The starting design was an antibody Fv modelled against a quercetin dioxygenase-like cupin family protein from Streptosporangiaceae, where it lay across several strands and their adjoining loops. All structures and binding effects described here were computed and, however plausible, remain predictions.

Target sequence: MGDEGEPISFLGRRLPAAFELHVVVVAPGGVHAYDGAEWRDAIVLVEHGVIELVYSAGGGRVCETGDVMWLDGLPVRAMRNTRDEPVVLVAVSRRDADRA

Starting design: VH: EVQLVESGGGLVQPGGSLRLSCAASGFVFSVFSMNWVRQAPGKGLEWVGEIKSKAYGYTTHYAESVKGRFTISRDDSKNSLYLQMNSLKTEDTAVYYCARLVKDTGIYSEENFREDPWGQGTTVTVSS VL: DIVMTQTPLSLSVTPGQPASISCKSSQSLVYEYGYNRLNWVLQKPGQSPQRLIYEASNRDSGVPDRFSGSGSGTDFTLKISRVEAEDVGVYYCMQDLNLYTFGQGTKLEIK

Residues were numbered sequentially along each chain, without an antibody numbering scheme. Heavy CDR-H3 covered a hydrophobic patch comprising target Leu11, Leu21, Val23, Val25 and Val88. CDR-H1 sat by target His48, and CDR-H2 reached the loop around target Ser9. Target Arg14 lay against light Tyr33 and Tyr35 and formed salt bridges with heavy Asp104 and light Glu55. Each trial was built on, and compared with, the running best.

In trial 1, heavy p.Ser30Ala was predicted to improve binding greatly and was carried forward. This CDR-H1 serine had hydrogen-bonded to target His48, which alanine only grazed. Meanwhile, heavy Val31 gained contact with target Val88, heavy Ile107 reached target Leu15, and heavy Ser109 bonded to the backbone of target Leu21. Better seating elsewhere apparently outweighed the lost hydrogen bond.

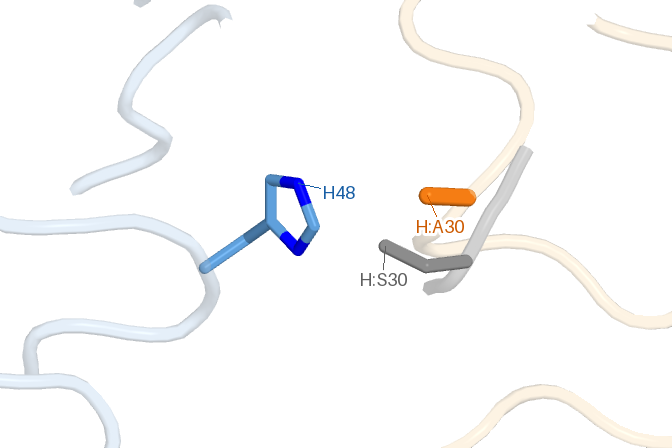
Heavy p.Ser30Ala is shown with the old side chain in gray, the new one in orange and target His48 in blue. Dashes in these pictures mark polar contacts in a single prediction; the discussion ignores those that don't recur across predictions.

Trial 2, light p.Tyr35Trp, had a strongly negative predicted effect. In CDR-L1, tyrosine had packed against target Arg14 and hydrogen-bonded to it and to the backbone of target Leu15 and Ala17. Tryptophan touched Ala17 but kept only the Leu15 bond. Light Glu55 lost its salt bridge and the like-charged light Arg37 approached Arg14, suggesting that the larger ring disturbed the site holding this target arginine.

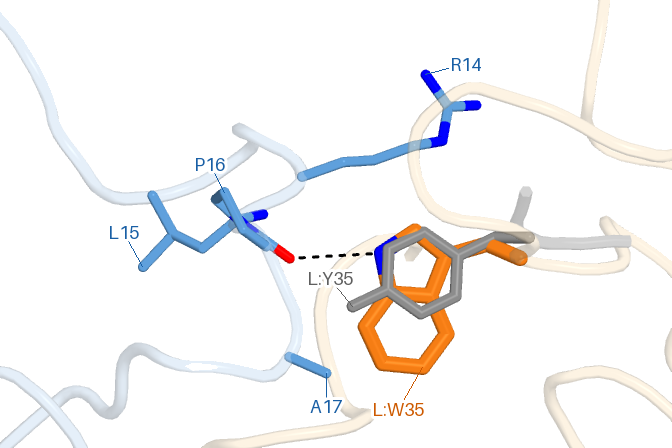
Light p.Tyr35Trp is shown beside target Arg14, Leu15, Pro16 and Ala17.

Light p.Tyr35His, in trial 3, was predicted to impair binding severely. No reliable pose emerged, so the new contacts could not be read. The shorter histidine may have been unable to reach tyrosine's hydrogen-bond partners.

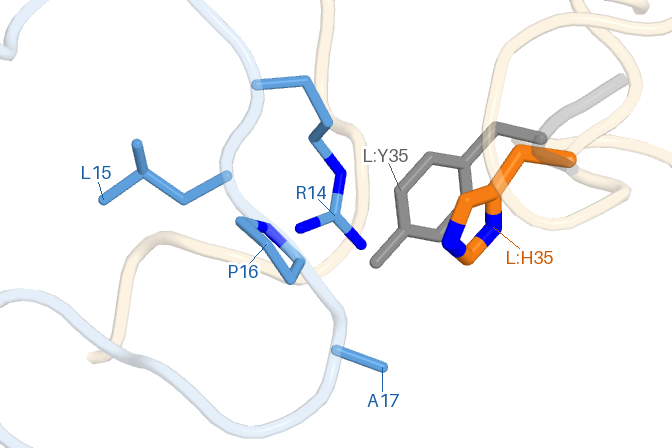
Light p.Tyr35His is overlaid on the earlier design's pose, beside target Arg14 to Ala17.

Trial 4 introduced heavy p.Val28Tyr, and the predicted effect was strongly negative. Valine in CDR-H1 had rested against target Val25, Pro86 and Val88, whereas the variant could not be placed with confidence. An aromatic ring was plausibly too bulky for this site.

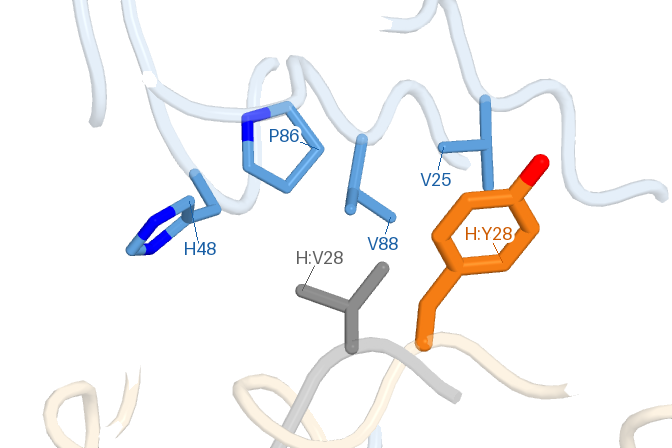
Heavy p.Val28Tyr is shown with target Val25, His48, Pro86 and Val88.

In trial 5, heavy p.Val28Ile was predicted to impair binding. Isoleucine kept valine's partners, but heavy Val31 lost target Val88, heavy Ile107 lost target Leu15, and heavy Ser109 lost its backbone pairing with target Leu21. Even one extra carbon may have shifted the heavy-chain loops.

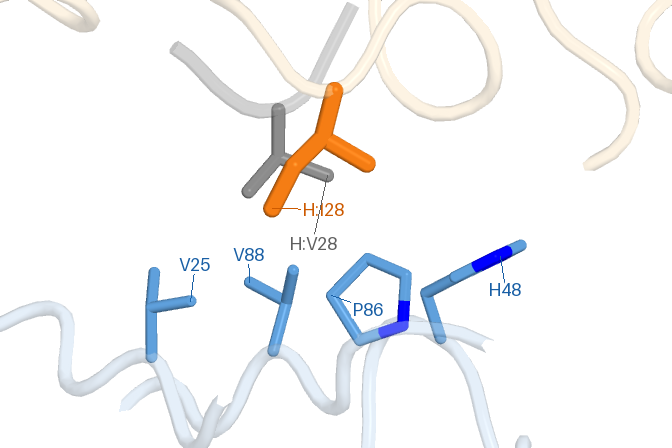
Heavy p.Val28Ile is shown with target Val25, His48, Pro86 and Val88.

Heavy p.Tyr108Ile had a positive predicted effect in trial 6 and joined the running best. Tyrosine in CDR-H3 had covered target Leu11, Leu21 and Val23; isoleucine instead lay against target Glu20. Backbone hydrogen bonds to target Leu21 now came from heavy Ile108 and Gly106 in place of heavy Ser109. Heavy Thr105 also bonded to target Arg14, and heavy Ile107 exchanged target Leu15 for Val23. Because β-branched residues favor extended backbones, isoleucine may have helped the loop pair with the target strand.

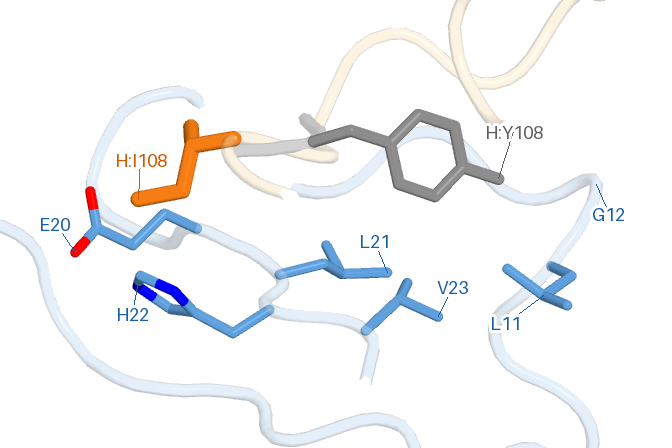
Heavy p.Tyr108Ile is shown with target Leu11, Gly12 and Glu20 to Val23.

Trial 7, heavy p.Val31Ala, was predicted to impair binding greatly. Valine had spanned target Leu11, His48 and Val88, while alanine scarcely reached Leu11, probably leaving a gap beneath CDR-H1. The bond from heavy Thr105 to target Arg14 also disappeared.

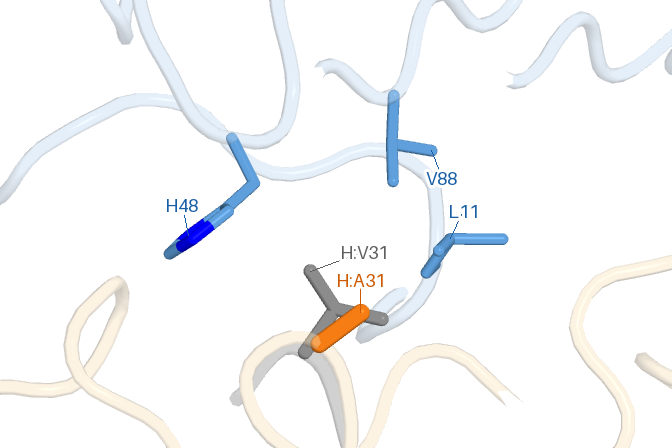
Heavy p.Val31Ala is shown with target Leu11, His48 and Val88.

For heavy p.Ile108Arg in trial 8, the predicted effect was negative. Arginine made no persistent contact, giving up target Glu20 and the backbone bond to target Leu21, and heavy Thr105 released target Arg14. No salt bridge to Glu20 appeared, consistent with this position depending more on backbone shape than on charge.

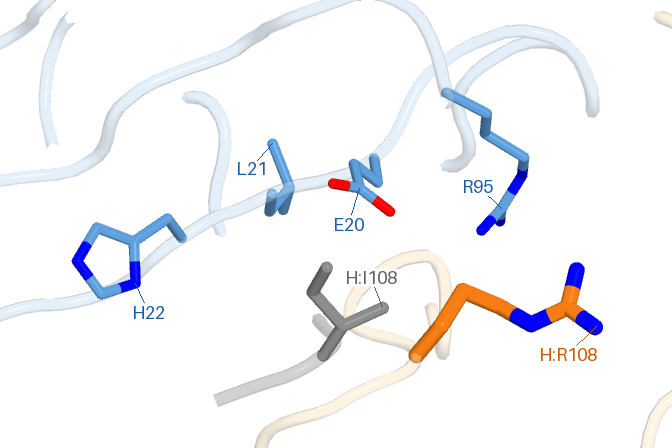
Heavy p.Ile108Arg is shown with target Glu20, Leu21, His22 and Arg95.

In trial 9, heavy p.Phe113Asp was predicted to impair binding severely. This CDR-H3 phenylalanine had contacted target Leu11, Val23, Val25 and Val88. The variant gave no dependable pose, but burying a carboxylate against such nonpolar residues would be expected to be costly.

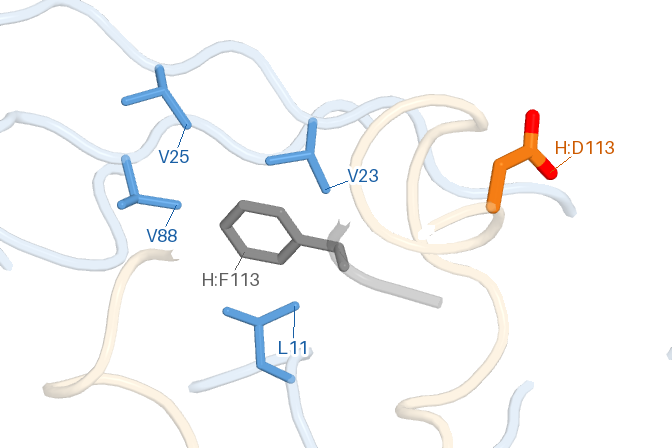
Heavy p.Phe113Asp is overlaid on the earlier design's pose, with target Leu11, Val23, Val25 and Val88.

Heavy p.Glu110Asp gave a negative predicted effect in trial 10. Both side chains touched target Val23, so the cause was probably indirect. With the shorter acid, CDR-H3 rearranged: backbone pairing with target Leu21 passed from heavy Gly106 to Ile107, which left target Val23 for Leu15, and heavy Thr105 lost its bond to target Arg14.

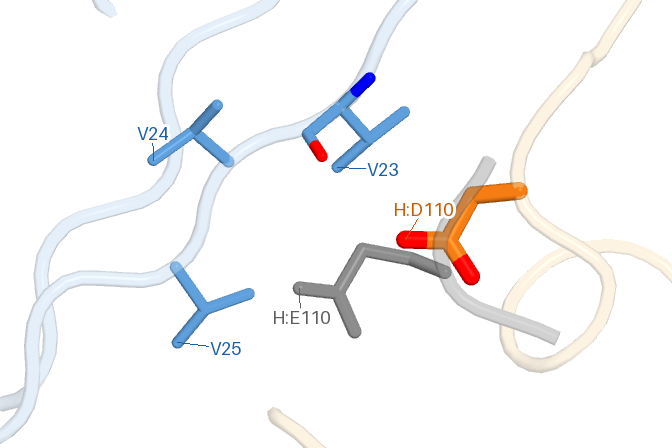
Heavy p.Glu110Asp is shown beside target Val23, Val24 and Val25.

Trial 11 introduced light p.Glu55Leu, which was predicted to impair binding greatly. The CDR-L2 glutamate had formed a salt bridge with target Arg14, which leucine merely brushed. Heavy Thr105 and light Tyr35 also lost their hydrogen bonds to Arg14, suggesting that the acid had helped hold it in position.

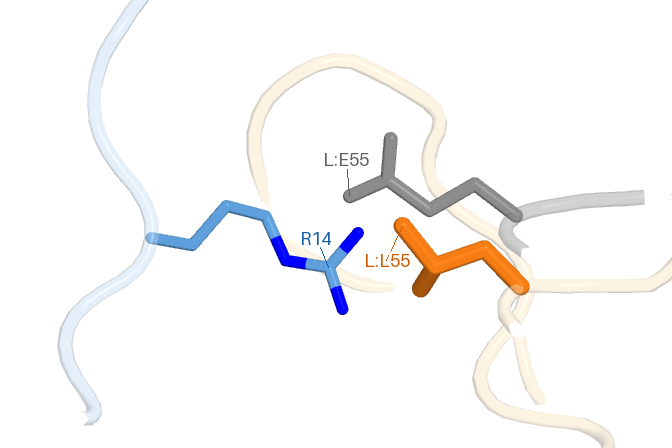
Light p.Glu55Leu is shown with target Arg14.

In trial 12, light p.Tyr31Asp was predicted to improve binding and was retained. The CDR-L1 tyrosine had made no lasting contact, and aspartate only skimmed target Arg14. Light Tyr33 and Arg37 gained packing against Arg14 as light Glu55 lost it, and light Tyr35 settled against target Ala17. The added negative charge may have eased the proximity of the two arginines.

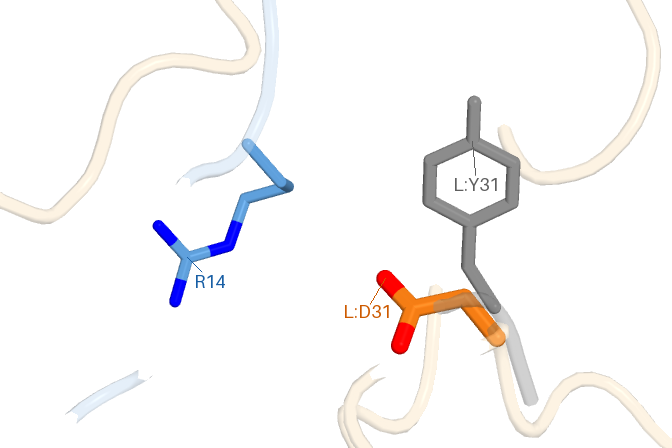
Light p.Tyr31Asp is shown with target Arg14.

The predicted effect of heavy p.Phe113Leu, in trial 13, was strongly negative. Leucine retained target Val23 but not Leu11, Val25 or Val88, and heavy Ser109 lost a hydrogen bond to target His22. Hydrophobicity without the ring's reach appeared insufficient.

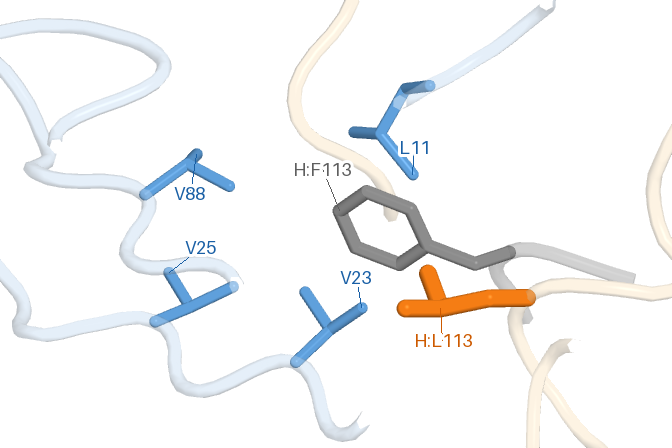
Heavy p.Phe113Leu is shown with target Leu11, Val23, Val25 and Val88.

Trial 14, heavy p.Tyr56Met, was predicted to impair binding sharply. Tyrosine in CDR-H2 had leaned on target Ser9 and hydrogen-bonded to the backbone of target Leu11. Methionine lay against target Arg13 instead and, lacking both ring and hydroxyl, probably anchored this loop less well.

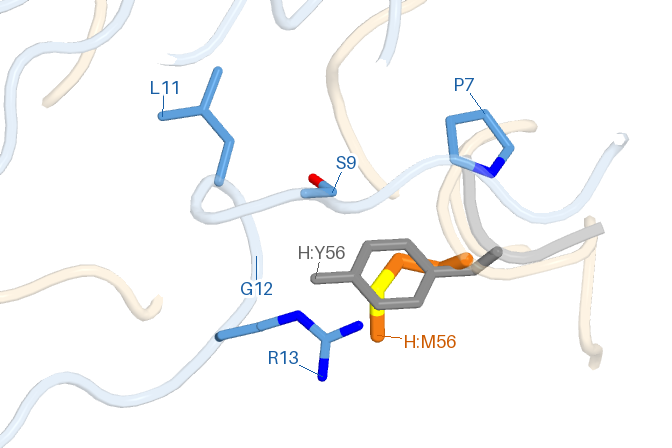
Heavy p.Tyr56Met is shown with target Pro7, Ser9, Leu11, Gly12 and Arg13.

In trial 15, heavy p.Phe113Tyr had a strongly negative predicted effect. Tyrosine kept target Val23 and Val25 but lost Leu11 and Val88, and backbone pairing with target Leu21 moved from heavy Gly106 and Ile108 to Ile107. The nonpolar patch seemingly could not accommodate the hydroxyl without displacing CDR-H3.

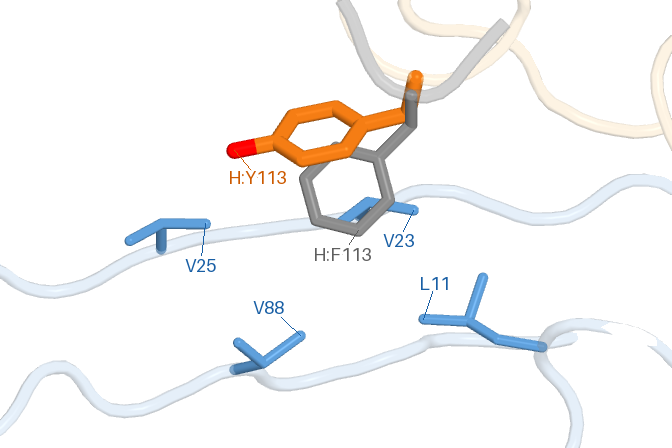
Heavy p.Phe113Tyr is shown with target Leu11, Val23, Val25 and Val88.

The best design overall carried heavy p.Ser30Ala + heavy p.Tyr108Ile + light p.Tyr31Asp. Together these mutations were predicted to improve binding greatly over the start, and the interface was modelled with confidence.

Final design: VH: EVQLVESGGGLVQPGGSLRLSCAASGFVFAVFSMNWVRQAPGKGLEWVGEIKSKAYGYTTHYAESVKGRFTISRDDSKNSLYLQMNSLKTEDTAVYYCARLVKDTGIISEENFREDPWGQGTTVTVSS VL: DIVMTQTPLSLSVTPGQPASISCKSSQSLVDEYGYNRLNWVLQKPGQSPQRLIYEASNRDSGVPDRFSGSGSGTDFTLKISRVEAEDVGVYYCMQDLNLYTFGQGTKLEIK

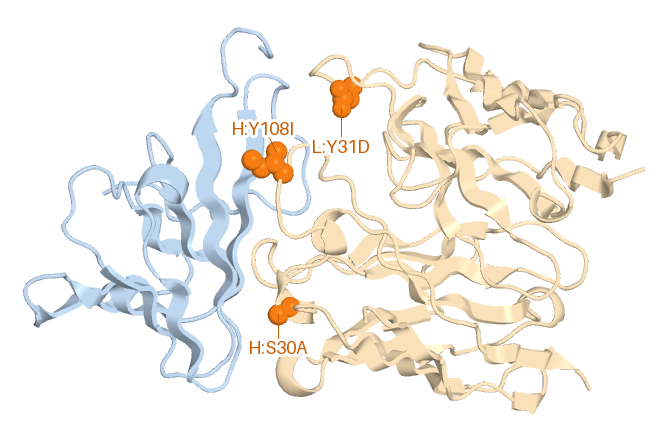
The whole final complex is shown with the target in pale blue, the binder in pale orange and the side chains differing from the start as orange spheres.

Overall, the predictions favored closely fitted nonpolar side chains over target Leu11, Val23, Val25 and Val88: phenylalanine at heavy 113 and valine at heavy 28 and 31, with alanine at heavy 30 alongside. They favored backbone pairing with target Leu21, supported by isoleucine at heavy 108 and glutamate at heavy 110. At the target's loops, they preferred tyrosines at heavy 56 and light 35, and acids at light 31 and 55 near target Arg14. They disfavored extra bulk at heavy 28, shorter side chains at heavy 31 or 110, arginine at heavy 108, a polar or smaller residue at heavy 113, loss of the charge at light 55, and every tested replacement of those two tyrosines.